# A nanobody against bacterial acylphosphatase

The target is a bacterial acylphosphatase, a small enzyme that hydrolyzes acyl phosphates.

Target sequence: MKAYHLLIKGHVQGVGYRNAMEWTAHRLGVKGWVRNRKEGTVEAVVEGNDASVARLLKWCWQGPPNAYVTAIEETEQAPEGLQGFVRKPTV

Starting nanobody: EVKLVESGGGLVQPGGSLRLSCAASGSLSSLLIVGWYRQTPGKQRDLVADIVDEIYTEYGDSVKGRFTISRDNTKNTVYLQMNSLKPEDTAVYYCYGFKLSTPIYWGQGTQVTVSS

Predicted structure:
Amino acid sequence: MKAYHLLIKGHVQGVGYRNAMEWTAHRLGVKGWVRNRKEGTVEAVVEGNDASVARLLKWCWQGPPNAYVTAIEETEQAPEGLQGFVRKPTV
Amino acid sequence: EVKLVESGGGLVQPGGSLRLSCAASGSLSSLLIVGWYRQTPGKQRDLVADIVDEIYTEYGDSVKGRFTISRDNTKNTVYLQMNSLKPEDTAVYYCYGFKLSTPIYWGQGTQVTVSS
């Protein structure tokens, strides 16, 4: 089991990033959440088995077709036993 | 820094086979994921196959049962064996690698053309 807090930077808002990440996380069986931040970044927590989390982290650099990711800040954290993968309100 | 170089592309008839190779300049063991994407003009790159932690393979739906990804640690090389090739497999095939906190590493691509 692995868990990460992510801050995703670039042209990542208004391009369907959160919807695509939610879809991808569900396909991979990764739990957590994703939200926009007012400064223009996408923030997420991702949690799951090592292989699935690795694949989601790789996808985060790709993003949906119109996204352009310039950096991702990753912070490993202890798994919390999160259920599902959801979108959270913008903060 | 890892550099990836593909080889083995070419022209093949439907039903034929090709083996693509991807040689890494750095150690493959430094990459968490290695694999292959392909791209046709005007479309996004589609996953063909990849390996996580040297053991967890994944395949795109259209290639399952026909393609096999493998790696050879002694040659620092990733392979894509492509059997029962179809015209829709025509694309540029890209080797890729991923490790945490870095953008995806891409090879230059190798053209595969399946045509009678």

The site centers on the target helix bearing Ala51, Ala54, Arg55, Leu57, Lys58, Trp61 and Gln62. It extends to the loop that follows, Leu28 on another helix, and the strand residues Tyr4 and Glu74. Numbering runs sequentially along each chain, without an antibody scheme.

Every structure and outcome here is computed, and none comes from an experiment. Each mutant is compared with the template, the best design up to that point. All changes are in the nanobody.

## CDR3 and CDR2 along the helix

What is the likely effect of Y96K, at a CDR3 tyrosine that packs against the target's Lys58?

Prediction: Likely a large loss in binding. The mutant has no reliable docked position, perhaps because the new lysine puts one positive charge beside another.

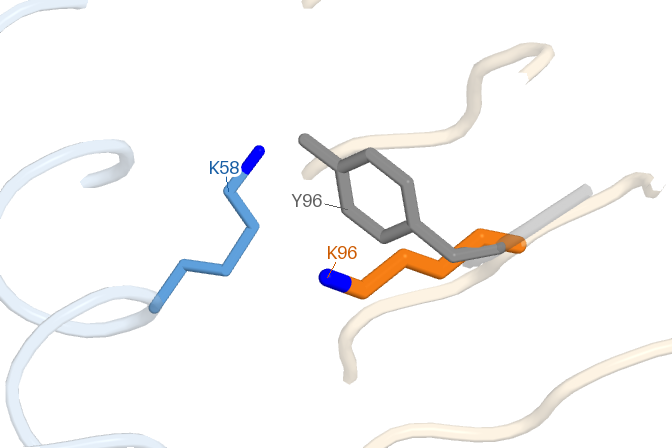
Y96K near the target's Lys58, with the old side chain in gray, the new one in orange and the target in blue. Here and below, any dashes link polar atoms that lie close in one sampled model; the description keeps to bonds found in a majority of the models.

Leu100 in CDR3 grazes the target's Tyr4, Leu57 and Glu74. If L100D is introduced, what happens to binding?

Prediction: Binding is expected to fall steeply, and no convincing complex emerges. Aspartate may be repelled by Glu74 and poorly suited to the other, largely nonpolar neighbors.

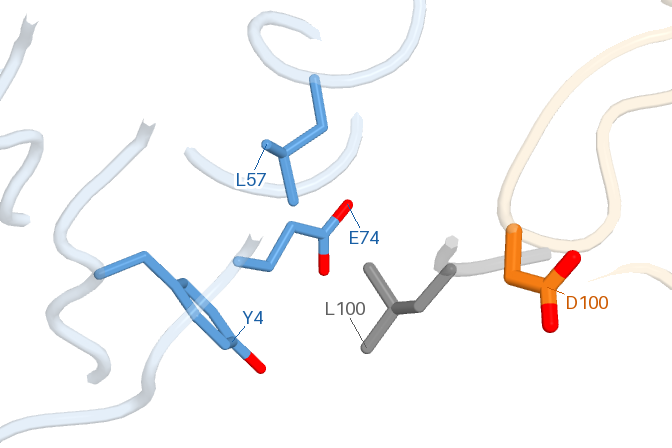
L100D with the target's Tyr4, Leu57 and Glu74.

Tyr56 in CDR2 rests on the target's Ala51 and makes a backbone hydrogen bond to Arg55. Would Y56D be an upgrade?

Prediction: Yes, a predicted upgrade. Aspartate keeps both contacts and adds a salt bridge to Arg55, the probable source of the gain. This mutant becomes the template.

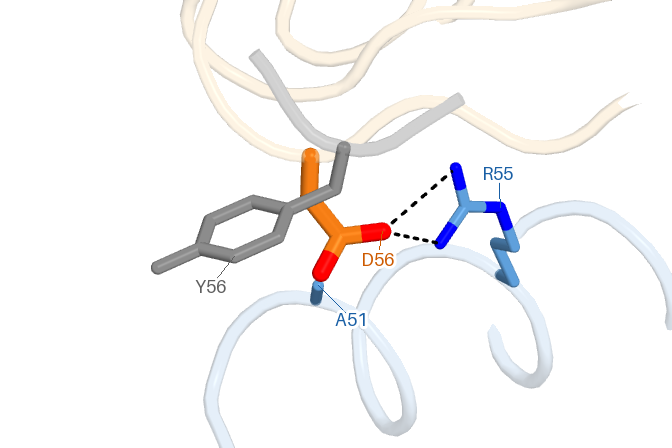
Y56D beside the target's Ala51 and Arg55.

What does I104S do, given that this CDR3 isoleucine lies against the target's Lys58, Trp61 and Gln62?

Prediction: It greatly weakens modelled binding. Serine only brushes Lys58, and the nanobody's Glu58 loses its salt bridge to the target's Arg27. A small polar side chain seems unable to cover this surface.

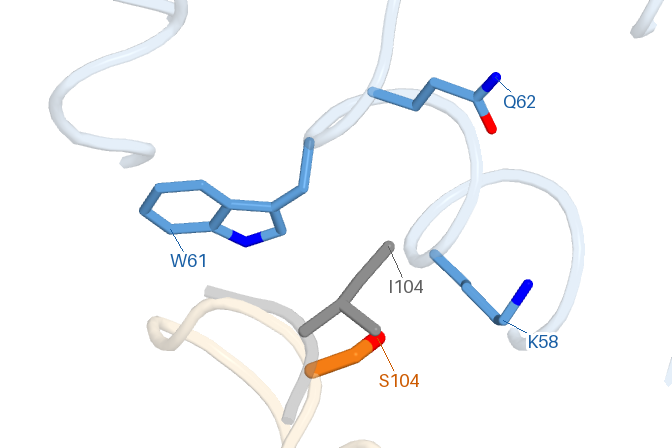
I104S with the target's Lys58, Trp61 and Gln62.

Leu32 in CDR1 sits on the target's Ala54, Thr102 in CDR3 makes a backbone hydrogen bond to Trp61, and Ile104 meets Lys58, Trp61 and Gln62. What is the likely effect of L32Y, T102N and I104V together?

Prediction: Likely a large loss. Tyr32 still reaches Ala54, but Asn102 hardly meets Trp61 and Val104 only skims Lys58. The thinner packing echoes I104S, although no single change can be blamed.

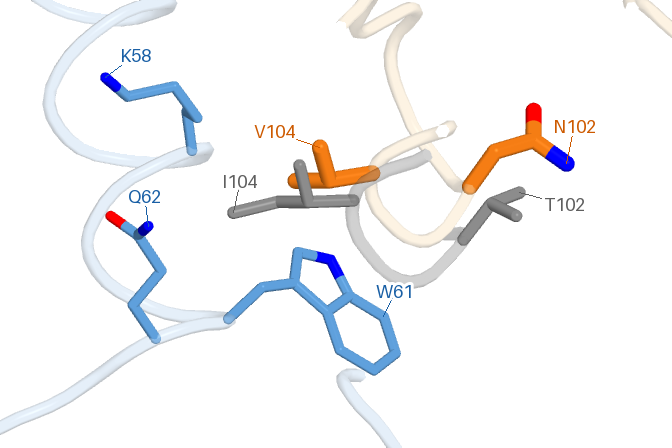
I104V and T102N near the target's Lys58, Trp61 and Gln62.

## Around the target's Arg55, Lys58 and Trp61

The nanobody's Glu58, in CDR2, forms salt bridges with the target's Arg27 and Arg55 and also packs on the latter. Leu32 touches Ala54, and Tyr96 touches Lys58. What happens with L32Q, E58M and Y96I combined?

Prediction: Computed binding increases. Gln32 stays on Ala54, Met58 trades the salt bridges for packing on Leu28 and Arg55, and Ile96 has little contact with Lys58. Ile104 loses the target's Gln62, but the framework engages it: Gln44 packs there and hydrogen-bonds to the Gly63 backbone, while Arg45 makes a backbone hydrogen bond to Gln62.

The nanobody may be settling a little differently, though the credit cannot be divided. All three changes enter the template.

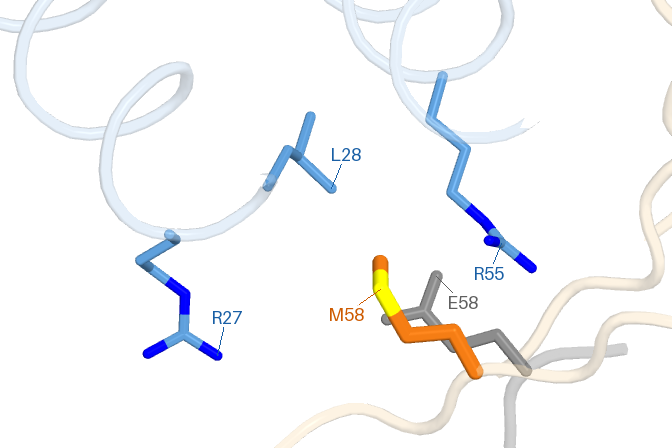
E58M with the target's Arg27, Leu28 and Arg55.

Suppose P103F replaces the CDR3 proline that leans on the target's Trp61. Would that be an upgrade?

Prediction: No, a predicted downgrade. Phenylalanine also packs on Trp61, so the contacts offer no explanation. Proline's rigid backbone may help shape the loop.

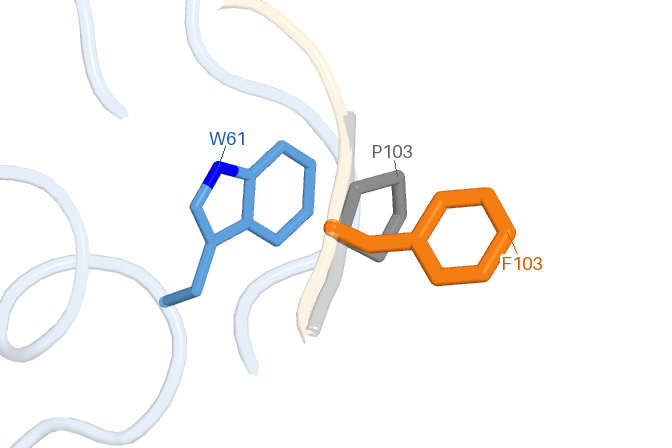
P103F against the target's Trp61.

Ile33 in CDR1 spans the target's Ala54, Arg55 and Lys58. What does I33L do to binding?

Prediction: Nothing notable in the model. Leucine keeps Arg55 and Lys58 but lets go of Ala54, while framework Tyr37 gains a hydrogen bond to the target's Gln62. The similar side chains seem interchangeable, and the template keeps isoleucine.

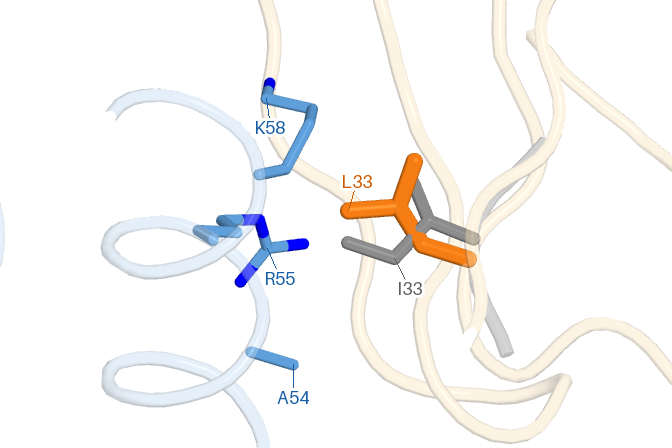
I33L with the target's Ala54, Arg55 and Lys58.

What is the likely effect of M58F, where methionine lies against the target's Leu28 and Arg55?

Prediction: Likely a severe loss, with no trustworthy binding arrangement. Flexible methionine and glutamate both fit here, so a broad, rigid ring may be the wrong shape.

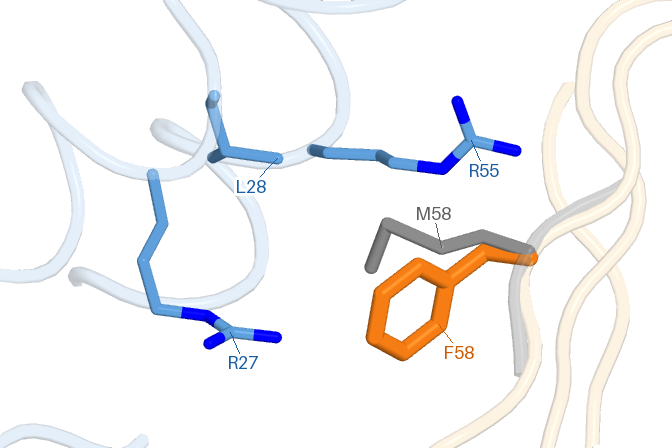
M58F laid onto the template's pose, near the target's Arg27, Leu28 and Arg55.

## The CDR3 tip and the CDR2 edge

Thr102 holds the target's Trp61 through a backbone hydrogen bond. What happens when T102K is introduced?

Prediction: Binding is expected to increase. Lysine keeps that bond and adds no contact, so the interface does not reveal why. The change joins the template.

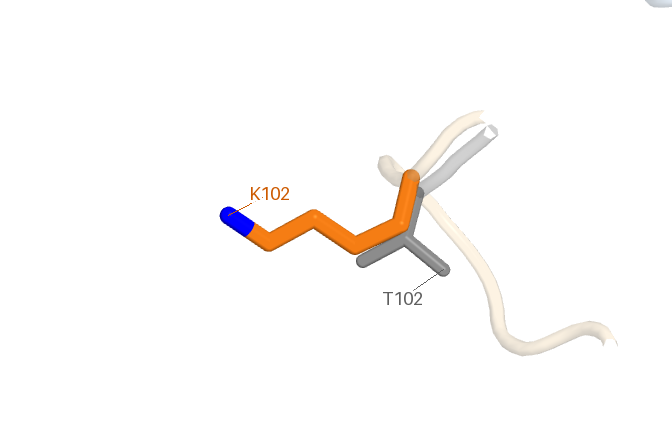
T102K, with no target residue near enough to be drawn.

Leu100 now packs on the target's Tyr4 and Glu74. Would L100R be an upgrade?

Prediction: No, more of a wash in the model. Arginine packs on Tyr4, Leu57 and Glu74 and hydrogen-bonds to Tyr4. Its long stem probably stands in for leucine, and unlike aspartate its charge suits Glu74. The extra contacts bring no clear gain, so leucine stays.

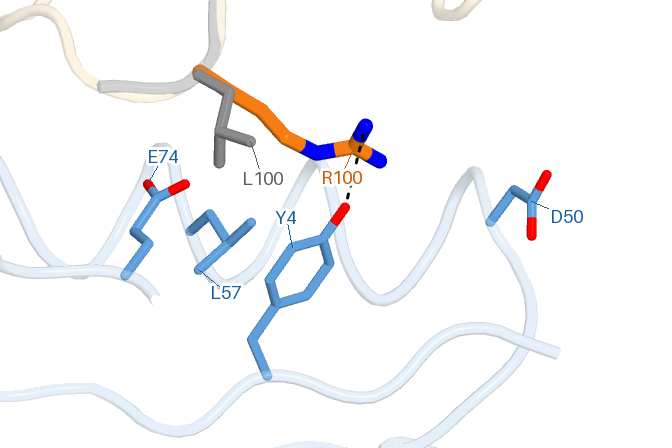
L100R among the target's Tyr4, Asp50, Leu57 and Glu74.

What does V52I do, at a CDR2 valine touching the target's Ala51 and Arg55?

Prediction: Computed binding holds steady. Isoleucine keeps both contacts, while the nanobody's Asp56 slips off Ala51. There appears to be room for another carbon but no reward for it, and valine is retained.

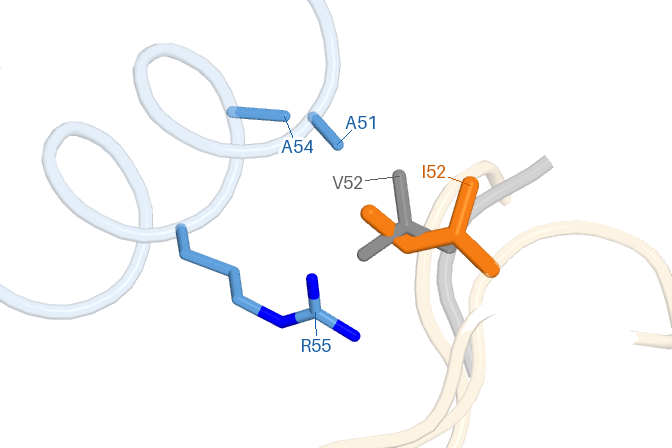
V52I with the target's Ala51, Ala54 and Arg55.

Ile33 covers the target's Ala54, Arg55 and Lys58, Ile96 grazes Lys58, and Lys102 makes its backbone bond to Trp61. What is the likely effect of I33G, I96L and K102A together?

Prediction: Likely a large loss. The nanobody docks differently, with Leu96 on the target's Trp23, Gly33 just brushing it, and Ala102 making a backbone hydrogen bond to Asn19. Removing the side chain at 33 could unseat the original pose, but that change is not tested alone.

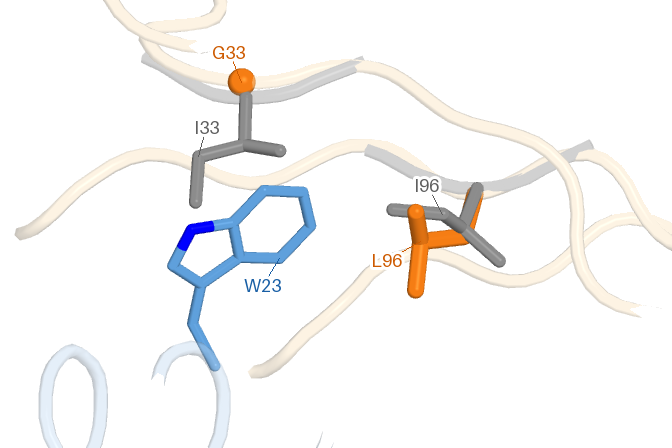
I33G and I96L near the target's Trp23, with the old nanobody laid onto the new pose.

Asp56 touches the target's Ala51 and pairs with Arg55, Pro103 rests on Trp61, and Ile104 on Lys58 and Trp61. What happens with D56Y, P103L and I104V?

Prediction: Modelled binding decreases sharply. Tyr56 lacks the salt bridge, Leu103 still meets Trp61, and Val104 barely reaches either partner. Ile96 now packs on Lys58, but framework Gln44 and Arg45 lose their hold on the target's Gln62 and Gly63. Earlier single mutants favor the template's residue at each of these positions, so several costs may add up.

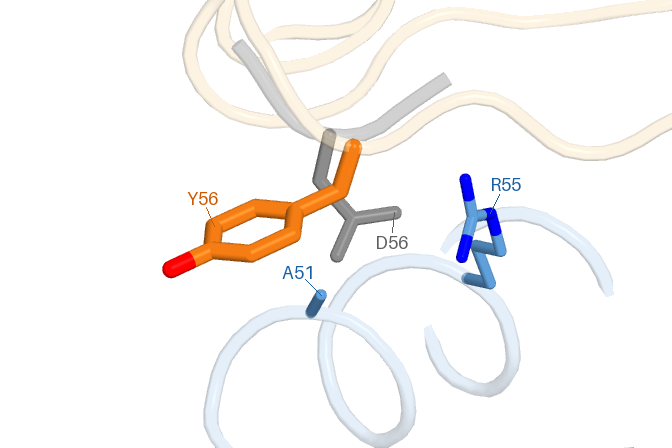
D56Y beside the target's Ala51 and Arg55.

## The middle of the helix and its flanks

Phe98 in CDR3 packs against the target's Leu57, Lys58 and Trp61. Would swapping in F98Q be an upgrade?

Prediction: No, a major predicted downgrade. Glutamine retains only Lys58. Elsewhere, the nanobody's Ile33, Gln44 and Leu100 stop packing on Arg55, Gln62 and Tyr4, respectively. Such widespread loosening suggests that the ring anchors the interface.

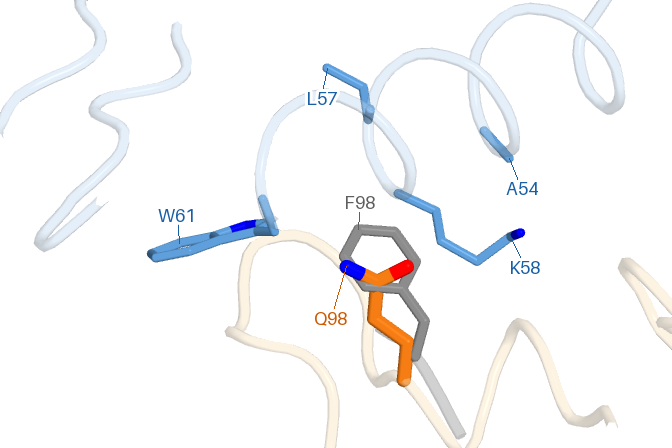
F98Q with the target's Ala54, Leu57, Lys58 and Trp61.

What does K102Y do, where lysine's contact is a backbone hydrogen bond to the target's Trp61?

Prediction: Nothing notable is expected. Tyrosine preserves the bond, which suggests that lysine's advantage over threonine does not require a positive charge. The template keeps lysine.

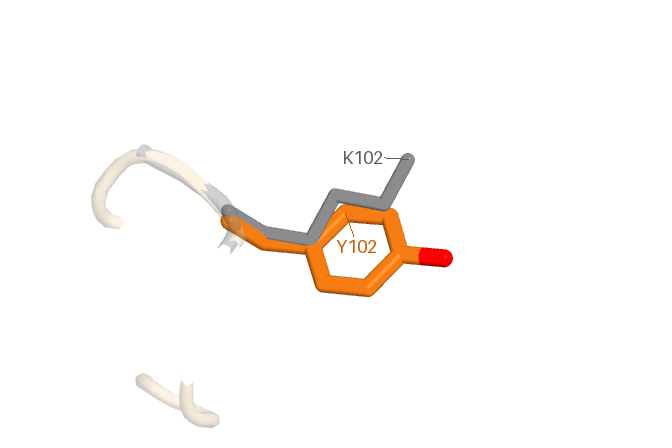
K102Y, with no target residue within drawing range.

In CDR2, Asp50 packs on the target's Arg55 and forms salt bridges with it and Lys58. Val52 touches Ala51 and Arg55, and Met58 touches Leu28 and Arg55. What is the likely effect of D50Y, V52I and M58E?

Prediction: Likely a large loss, with no dependable pose. V52I alone is neutral and earlier templates dock with Glu58, so suspicion falls on replacing the charge-pairing Asp50 with a bulky ring. The combination cannot prove it.

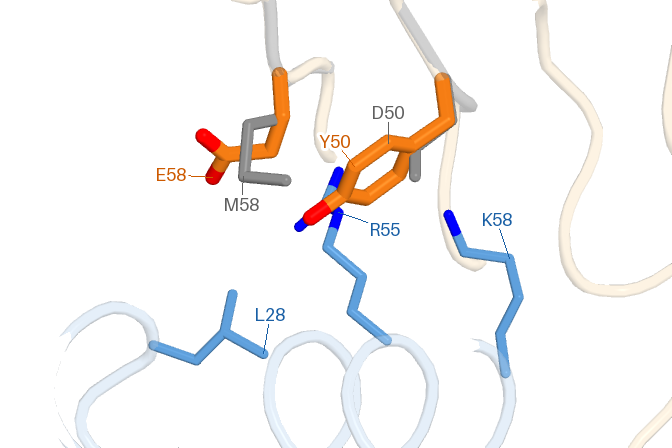
M58E and D50Y laid onto the template's pose, near the target's Leu28, Arg55 and Lys58.

What happens if F98I replaces the ring that sits on the target's Leu57, Lys58 and Trp61?

Prediction: Binding is expected to drop heavily, and the complex no longer forms convincingly. Taken with F98Q, this implies that hydrophobicity alone is insufficient and that phenylalanine's size and flat face matter.

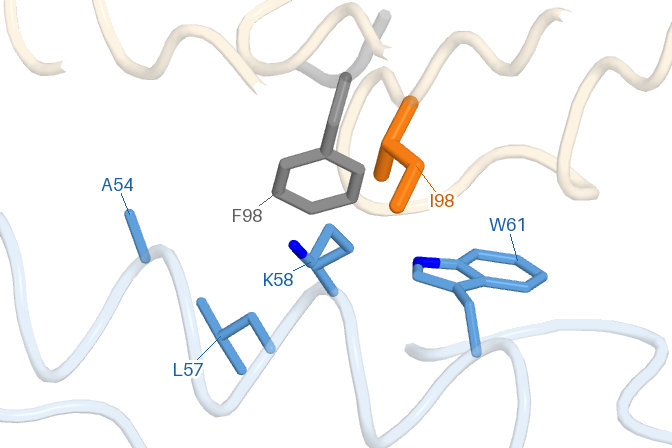
F98I with the target's Ala54, Leu57, Lys58 and Trp61.

Ile33 lies across the target's Ala54, Arg55 and Lys58, Thr57 in CDR2 grazes Arg55, and Leu100 meets Tyr4 and Glu74. Would I33P, T57L and L100A together be an upgrade?

Prediction: No, a steep predicted downgrade, without a credible docked structure. Proline could distort CDR1 and alanine could leave a gap, but the three effects cannot be separated.

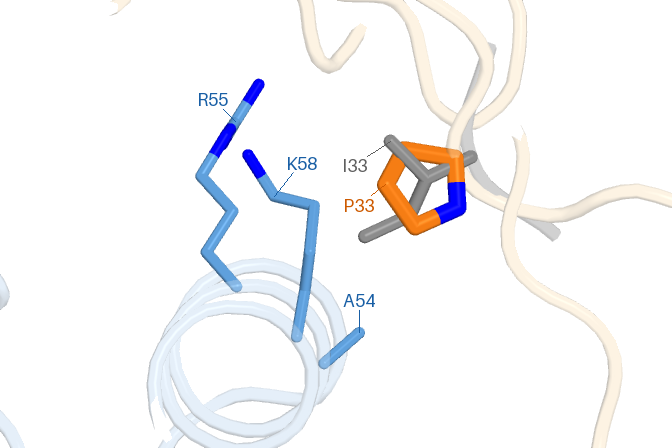
I33P laid onto the template's pose, beside the target's Ala54, Arg55 and Lys58.

## What the target wants from a binder

The best design carries L32Q, Y56D, E58M, Y96I and T102K. Its interface is modelled with confidence, and its predicted binding is far better than that of the starting nanobody.

Final sequence: EVKLVESGGGLVQPGGSLRLSCAASGSLSSLQIVGWYRQTPGKQRDLVADIVDEIDTMYGDSVKGRFTISRDNTKNTVYLQMNSLKPEDTAVYYCIGFKLSKPIYWGQGTQVTVSS

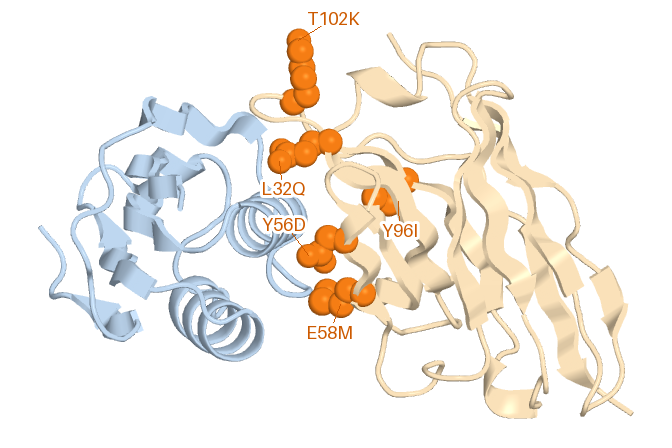
The final complex, with the target in pale blue, the nanobody in pale orange and side chains that differ from the start as orange spheres.

The predictions favor nonpolar CDR3 cover over the target's Leu57, Lys58 and Trp61, supplied by an aromatic Phe98, a rigid Pro103 and a full-sized Ile104. Isoleucine or leucine at nanobody position 33 covers the neighboring stretch of helix.

They also favor acidic partners for the helix's positive charges, with the nanobody's Asp50 pairing with Arg55 and Lys58, and Asp56 with Arg55. Around these, valine or isoleucine suits position 52, and flexible Met58 reaches the target's Leu28.

At the edges, nanobody position 100 accepts leucine or arginine, Ser101 hydrogen-bonds to the target's Glu74, and lysine or tyrosine serves at 102. Framework Tyr37 bonds to the target's Lys58, while Gln44 and Arg45 hold the end of the helix.

The predictions argue against placing like charges together, as with lysine at nanobody position 96 or aspartate at 100. They also disfavor phenylalanine at 58 or 103 and smaller side chains at 98 or 104.